The starting design was a 66-residue minibinder, two helices followed by an acidic tail, set against a largely helical face of a DUF1987 domain-containing protein from Bacteroidota. All structures and binding effects described here, however plausible, were computed and not measured.

Target sequence: MDVLSIKGTSQYPEVLLNKKKGSLEFSGNSLPEDAKGFFEPIIDWINDYIQSPCEQTTISFRMIYYNTPSSKIIFQLLKKFEGIQKNEQSKVLVHWYYADDDIDMREAGGDYSENVKIPFKLIAYKE

Starting binder sequence: QSRREDNEALMRIAKKRAFRYFRRRAEEAGDSPEGIRELLREFRRRMRQLERALEDDDFFDDDDDQ

Structure prediction before any mutation:
Amino acid sequence: MDVLSIKGTSQYPEVLLNKKKGSLEFSGNSLPEDAKGFFEPIIDWINDYIQSPCEQTTISFRMIYYNTPSSKIIFQLLKKFEGIQKNEQSKVLVHWYYADDDIDMREAGGDYSENVKIPFKLIAYKE
Amino acid sequence: QSRREDNEALMRIAKKRAFRYFRRRAEEAGDSPEGIRELLREFRRRMRQLERALEDDDFFDDDDDQ
């Protein structure tokens, strides 16, 4: 509905989606055994949100690790939000957090940034 | 057609990530010919797996172009 909250585990990300704030937050590990089943409610929430999005939408990623199916879902999610920004329905910003010693995660954020027309902020943090 | 462009971008993202992993592993292996040969075999296997995982099947089936 307005808020979707999923507690993270060692295999599934923590997810906090807030329609009123226009905020989507993903963190932790994403190695779902059934990626389609796990992400289905998240996709449904997004499809509802983009019908009447906030004027500004912030998508935050604080991932430690994610597998190939998750990498594909991240890209497809970003493309949906690229679409609503292109249609001027919402101003979308991505906050991509990476541990300051995780060069691979920093570069992963850069790769997505180069392939979608959404502004990214790559934000280092100390563990 | 837009879907083709998206698939190409996704493939580009995934290949760069896999290539960085392979490069780091190769640096850790040093100059061992056997180590490099094993890494090349692993890299080819990963690339085949990646291509199959990223074929046109879409996790967002409800967004099929109709």

Along the binder's first helix, Ala9, Leu10 and Ile13 gathered around the target's Phe75, while Arg17 hydrogen-bonded to the backbone of the target's Tyr66. The binder's Lys16, Arg20 and Arg24 formed salt bridges with an acidic patch comprising Asp104, Glu107, Asp111 and Glu114. The end of the second helix met the target's Lys72, and the tail laid Phe59 and Phe60 against the target. This design served as the first baseline.

## Candidate 1: L10F and R17W

Together, L10F and R17W were predicted to diminish binding. Phe10 kept the leucine's contacts with the target's Lys72 and Phe75 and added Ser71. Trp17 preserved the hydrogen bond to the target's Tyr66 and reached Tyr65, Asp104, Met105 and Ala108. Broader contact brought no benefit, perhaps because a positive charge was removed near the acidic patch; the binder's Lys16 also lost its salt bridge to Glu114.

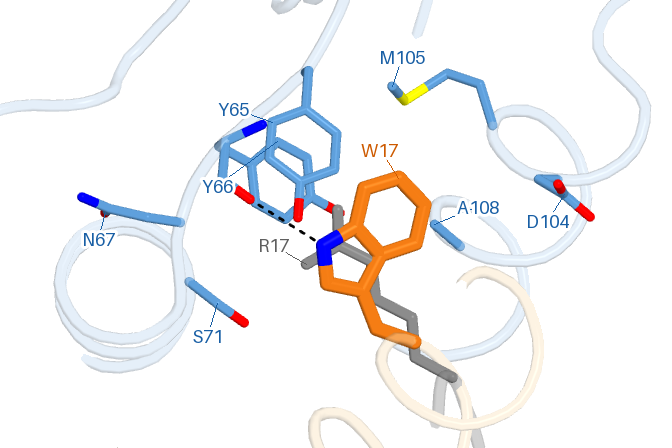
R17W near the target's Tyr65, Tyr66 and Asp104, with the old side chain in gray, the new one in orange and target residues in blue. In every panel, a dashed line is a polar contact in that particular model; the description keeps to bonds found in a majority of the models.

## Candidate 2: D6L and R17G

The changes D6L and R17G were expected to reduce affinity sharply, and no reliable binding arrangement emerged. Leucine could not reproduce Asp6's salt bridge with the target's Lys79. Glycine offered no side chain to reach the target's Tyr66 and tends to destabilize helices. Either loss could have contributed.

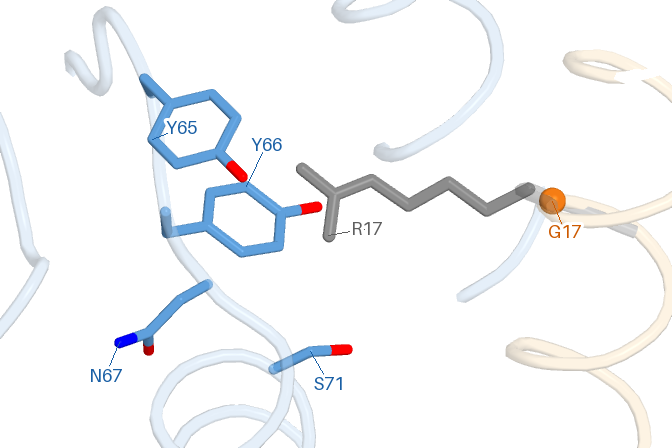
R17G, laid onto the earlier design's pose, beside the target's Tyr65, Tyr66 and Asn67.

## Candidate 3: R17M and F60L

Combining R17M with F60L was computed to be highly unfavorable, leaving the binder's placement uncertain. Methionine has much of arginine's reach but lacks its hydrogen-bond donors. Phe60 had rested against the target's Ile43, Gln76 and Lys80, a surface that the smaller leucine might cover less well.

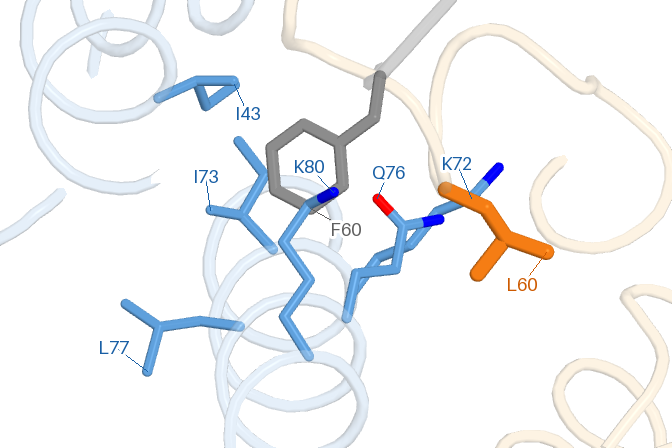
F60L, overlaid on the earlier design's pose, among the target's Ile43, Gln76 and Lys80.

## Candidate 4: L10D and R17I

With L10D and R17I, binding was predicted to diminish greatly, and the complex could not be modelled with confidence. Aspartate put a charge where leucine had covered the target's Phe75, a probable penalty. Isoleucine, short and nonpolar, had no side-chain donor for the backbone of the target's Tyr66.

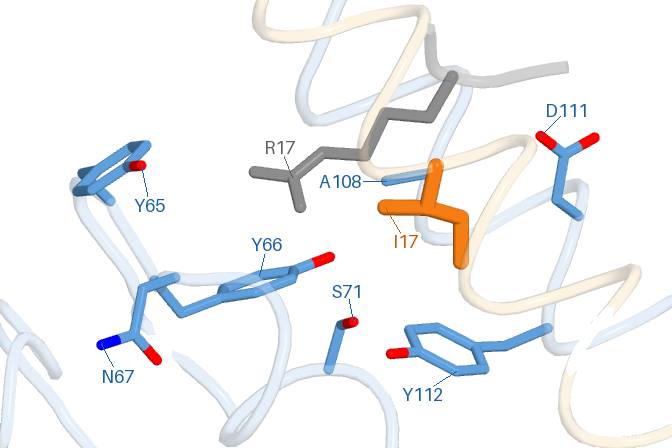
R17I with the target's Tyr65, Tyr66, Asn67 and Ser71.

## Candidate 5: R17M and F59H

Pairing R17M with F59H was expected to reduce affinity severely, and gave no dependable model of the complex. Phe59 had nestled among the target's Ala35, Lys36, Pro69, Lys72 and Ile73. The smaller, more polar histidine probably suited their hydrocarbon surfaces less well, although its effect could not be separated from the loss of Arg17.

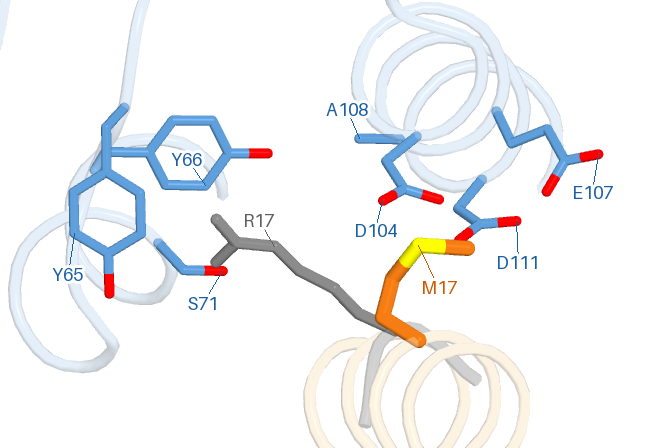
R17M, superimposed on the earlier design's pose, near the target's Tyr66, Asp104 and Glu107.

## Candidate 6: Y21E and A53V

Y21E and A53V were together predicted to boost binding, and this candidate became the baseline. Ala53 had offered only a backbone hydrogen bond to the target's Lys72. Valine kept that bond and added packing against Thr68, Pro69 and Lys72, plausibly filling spare room at the end of the second helix. Neither residue at binder position 21 touched the target consistently, though an indirect contribution remained possible. The gain came despite the loss of the salt bridge from the binder's Arg20 to Glu107.

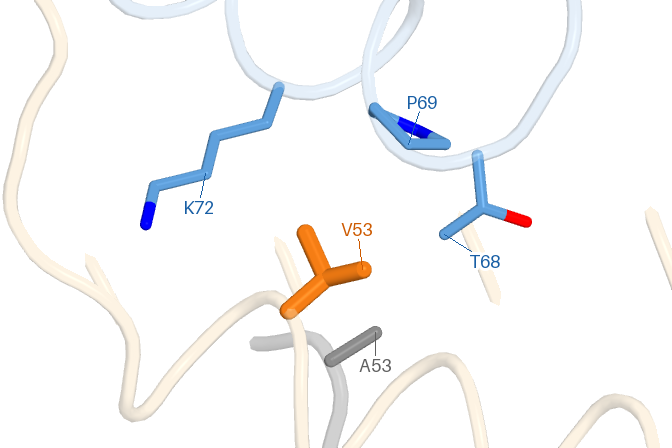
A53V beside the target's Thr68, Pro69 and Lys72.

## Candidate 7: I13L and R17M

The combination of I13L and R17M was computed to be strongly unfavorable. Leu13 still touched the target's Phe75, Asp111 and Tyr112 but no longer Asn115, which also lost its hydrogen bond from the binder's Arg12. Met17 lay against the target's Tyr66 without bonding to its backbone. The binder's Lys16 switched its salt bridge from Glu114 to Glu107, suggesting that small differences in shape had disturbed neighboring polar contacts.

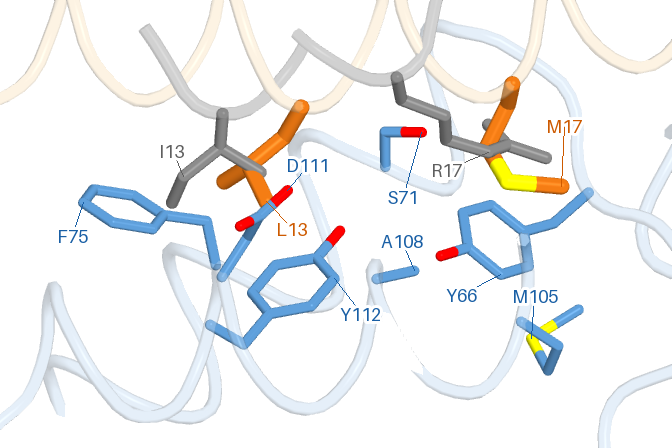
I13L and R17M with the target's Tyr66, Phe75, Asp111 and Tyr112.

## Candidate 8: L50D and L54V

Introducing L50D and L54V was expected to enhance affinity, and both were carried into the new baseline. Leu50 had only grazed the target's Thr68, whereas aspartate packed against it and formed a hydrogen bond, a natural match for a hydroxyl-bearing residue. Val54 made a backbone hydrogen bond to the target's Lys72, which Leu54 had scarcely reached in the preceding baseline.

Elsewhere in the binder, Arg17 gained a hydrogen bond to Thr68 and Arg20 recovered its bridge to Glu107, although Val53 stopped packing against Lys72. A richer polar network around Thr68 may explain the gain, but neither change was tested alone.

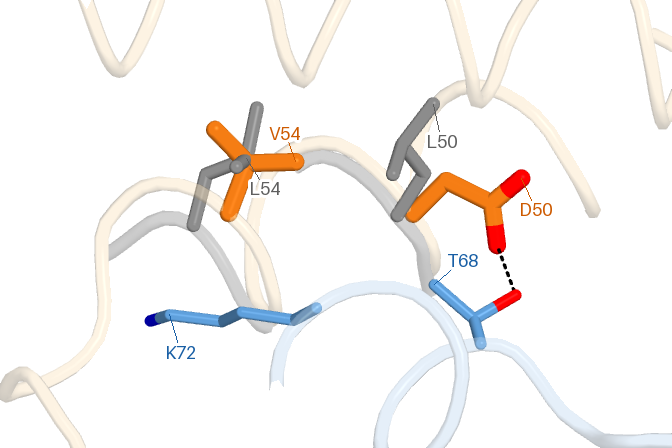
L50D and L54V next to the target's Thr68 and Lys72.

## Candidate 9: R20E and R46G

A large drop in affinity was expected from R20E with R46G, and no convincing bound arrangement was found. Arg20 had bridged to the target's Glu107 and Asp111, so a glutamate there would probably be repelled. The binder's Arg46 had only brushed the target's Thr68, but glycine might have weakened the second helix.

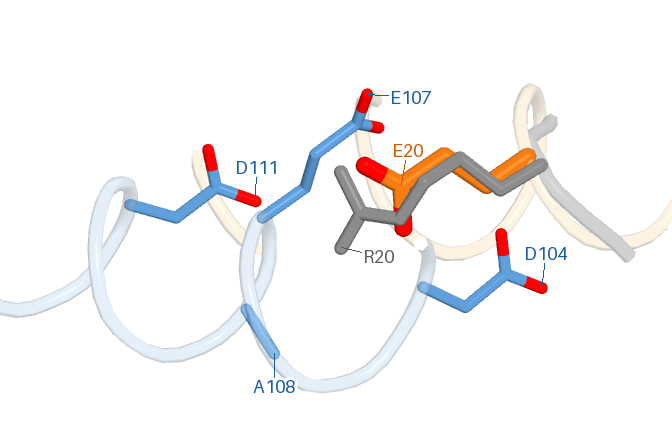
R20E, placed on the earlier design's pose, facing the target's Asp104, Glu107 and Asp111.

## Candidate 10: A9I and R46E

A9I together with R46E was predicted to diminish binding markedly. Ile9 touched the same target residues as alanine, Phe75 and Asn115, but the binder's Ile13 lost contact with Phe75 and Asp111, and its Asp6 lost the bridge to Lys79. The bulkier side chain may have wedged the first helix away. Glu46 made no lasting contact, though its reversed charge could also have mattered.

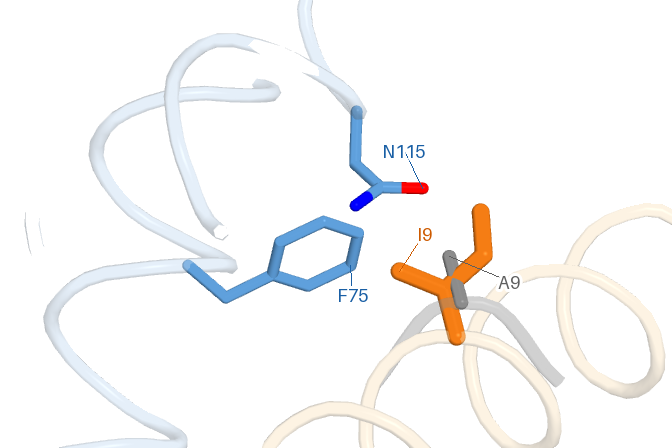
A9I against the target's Phe75 and Asn115.

## Candidate 11: D57P and D62S

The tail changes D57P and D62S were computed to be roughly neutral and were not retained. Pro57 gave up the backbone hydrogen bond to the target's Lys72, and Ser62 lost a marginal contact with Lys80. The binder's Phe59 also lost a backbone bond to Gln76, and Phe60 withdrew from the target's Ile46 and Leu77. These losses did not account for the unchanged result, but suggested some tolerance in the tail.

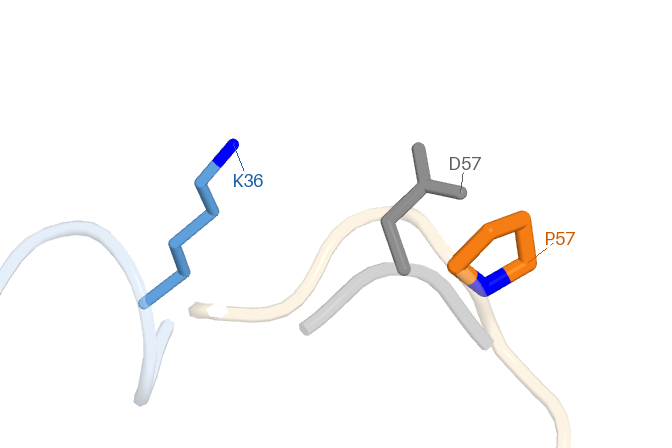
D57P near the target's Lys36.

## Candidate 12: L10V and F60Y

Affinity was expected to fall with L10V and F60Y. Val10 retained contact with the target's Lys72 and Phe75. Phe60 had been seated among the target's Ile43, Ile46, Gln76, Leu77 and Lys80, whereas tyrosine only skimmed Gln76, possibly because its hydroxyl fitted poorly in this largely nonpolar site. The binder's Arg17 also lost its bond to Thr68.

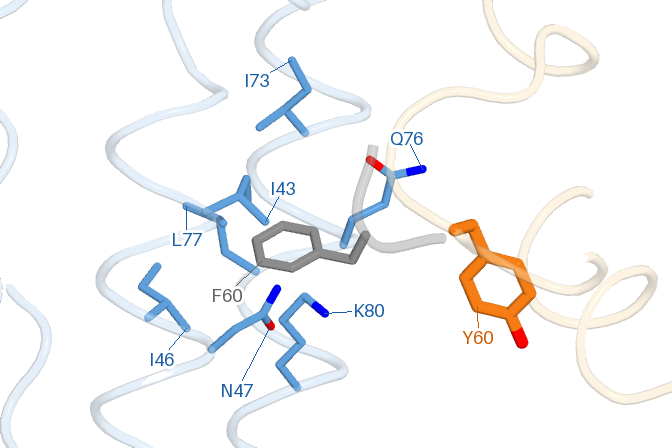
F60Y with the target's Ile43, Ile46, Gln76 and Leu77.

## Candidate 13: L10D and V53W

L10D combined with V53W was computed to be very unfavorable, with no trustworthy placement on the target. Aspartate again replaced a hydrophobic partner of the target's Phe75 with a charge. Tryptophan may also have been too large for the space that valine occupied beside the target's Thr68 and Pro69.

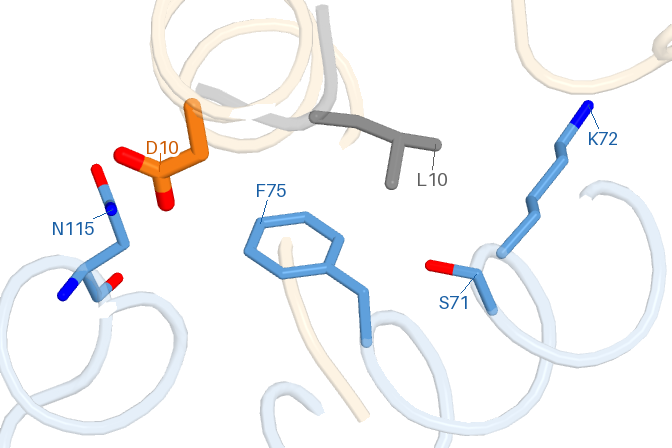
L10D, laid over the earlier design's pose, near the target's Lys72 and Phe75.

## Candidate 14: R17T and F60E

For R17T with F60E, binding was predicted to diminish steeply. The binder shifted, and Thr17 hydrogen-bonded to the target's Ser71 in place of arginine's partners, Tyr66 and Thr68. Glu60 found no stable contact, as might be expected of a charge offered to a hydrophobic site. The binder's Ile13 also parted from Asp111 and Asn115, and new contacts elsewhere evidently did not compensate.

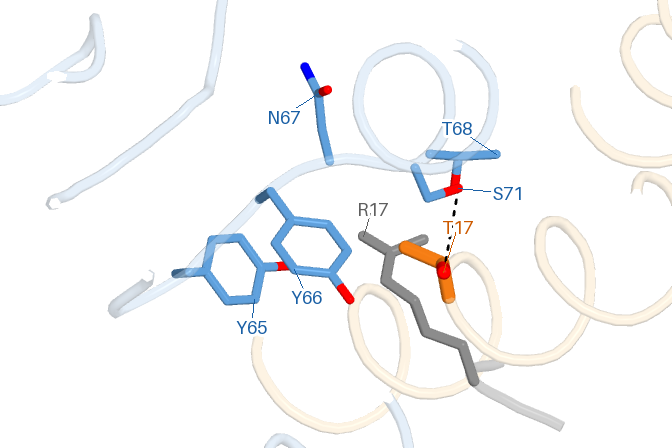
R17T beside the target's Tyr66, Thr68 and Ser71.

## Candidate 15: K16H and R46H

The changes K16H and R46H were expected to reduce affinity substantially. His16 hydrogen-bonded to the target's Asp111 but lacked lysine's salt bridge to Glu114, and His46 had no consistent partner. The binder's Arg20 also lost its bridge to Glu107. Histidine is mostly uncharged at neutral pH, so the pair probably weakened attraction to the acidic patch.

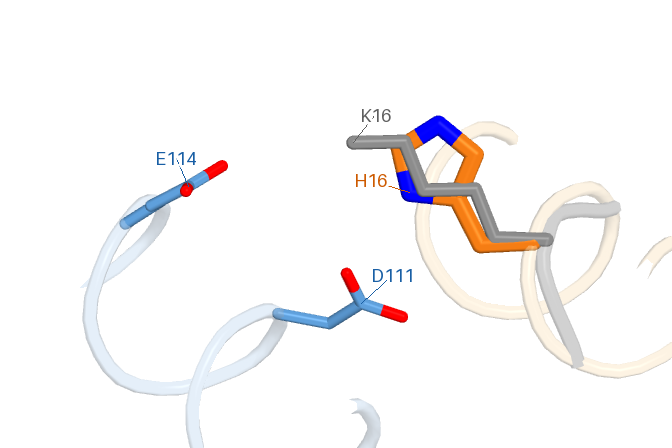
K16H with the target's Asp111 and Glu114.

## Candidate 16: V53Y and D57W

V53Y and D57W were jointly computed to be highly unfavorable. Tyr53 kept valine's contacts with the target's Thr68 and Pro69, Trp57 reached Lys36, and both kept their backbone bonds to Lys72. The binder's Asp58, however, lost its hydrogen bond and packing with the target's Gln76. The large rings may have displaced the tail, though the contacts did little to explain so large a decline.

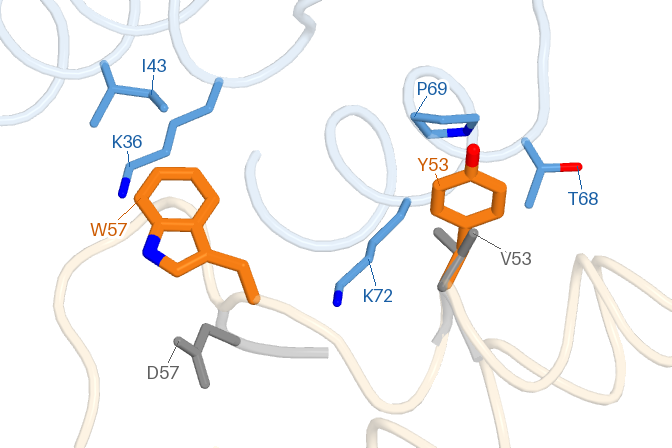
V53Y and D57W with the target's Lys36, Thr68, Pro69 and Lys72.

## The final design and the target's preferences

Candidate 8, carrying Y21E, L50D, A53V and L54V, was the best design. It had a confidently modelled interface and was predicted to bind far better than the starting design.

Final binder sequence: QSRREDNEALMRIAKKRAFREFRRRAEEAGDSPEGIRELLREFRRRMRQDERVVEDDDFFDDDDDQ

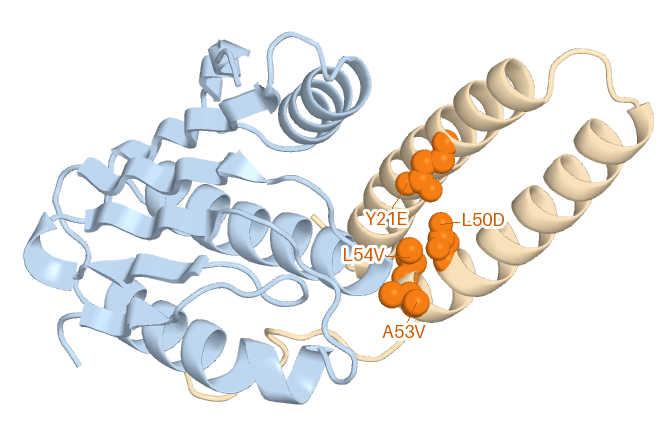
The whole final complex, with the target in pale blue, the binder in pale orange and the side chains that differ from the start as orange spheres.

Because changes came in pairs, the preferences at single positions remained inferences. On the first helix, the predictions favored a small residue at position 9, with Leu10 and Ile13 covering the target's Phe75. They also favored Lys16 and Arg20 opposite the acidic patch, and Arg17 reaching the target's Tyr66 and Thr68. Every candidate that replaced the binder's Arg17 or Arg46 fared worse, although Arg46 made little direct contact.

On the second helix, the predictions favored a short hydrogen-bonding side chain at position 50 for the target's Thr68, and compact valines at 53 and 54, with their backbone bonded to the target's Lys72. In the tail, they favored phenylalanines at 59 and 60 against the target's nonpolar surfaces. They argued against charged or polar groups at these hydrophobic sites, extra bulk at positions 9 and 53, and any loss of positive charge facing the acidic patch.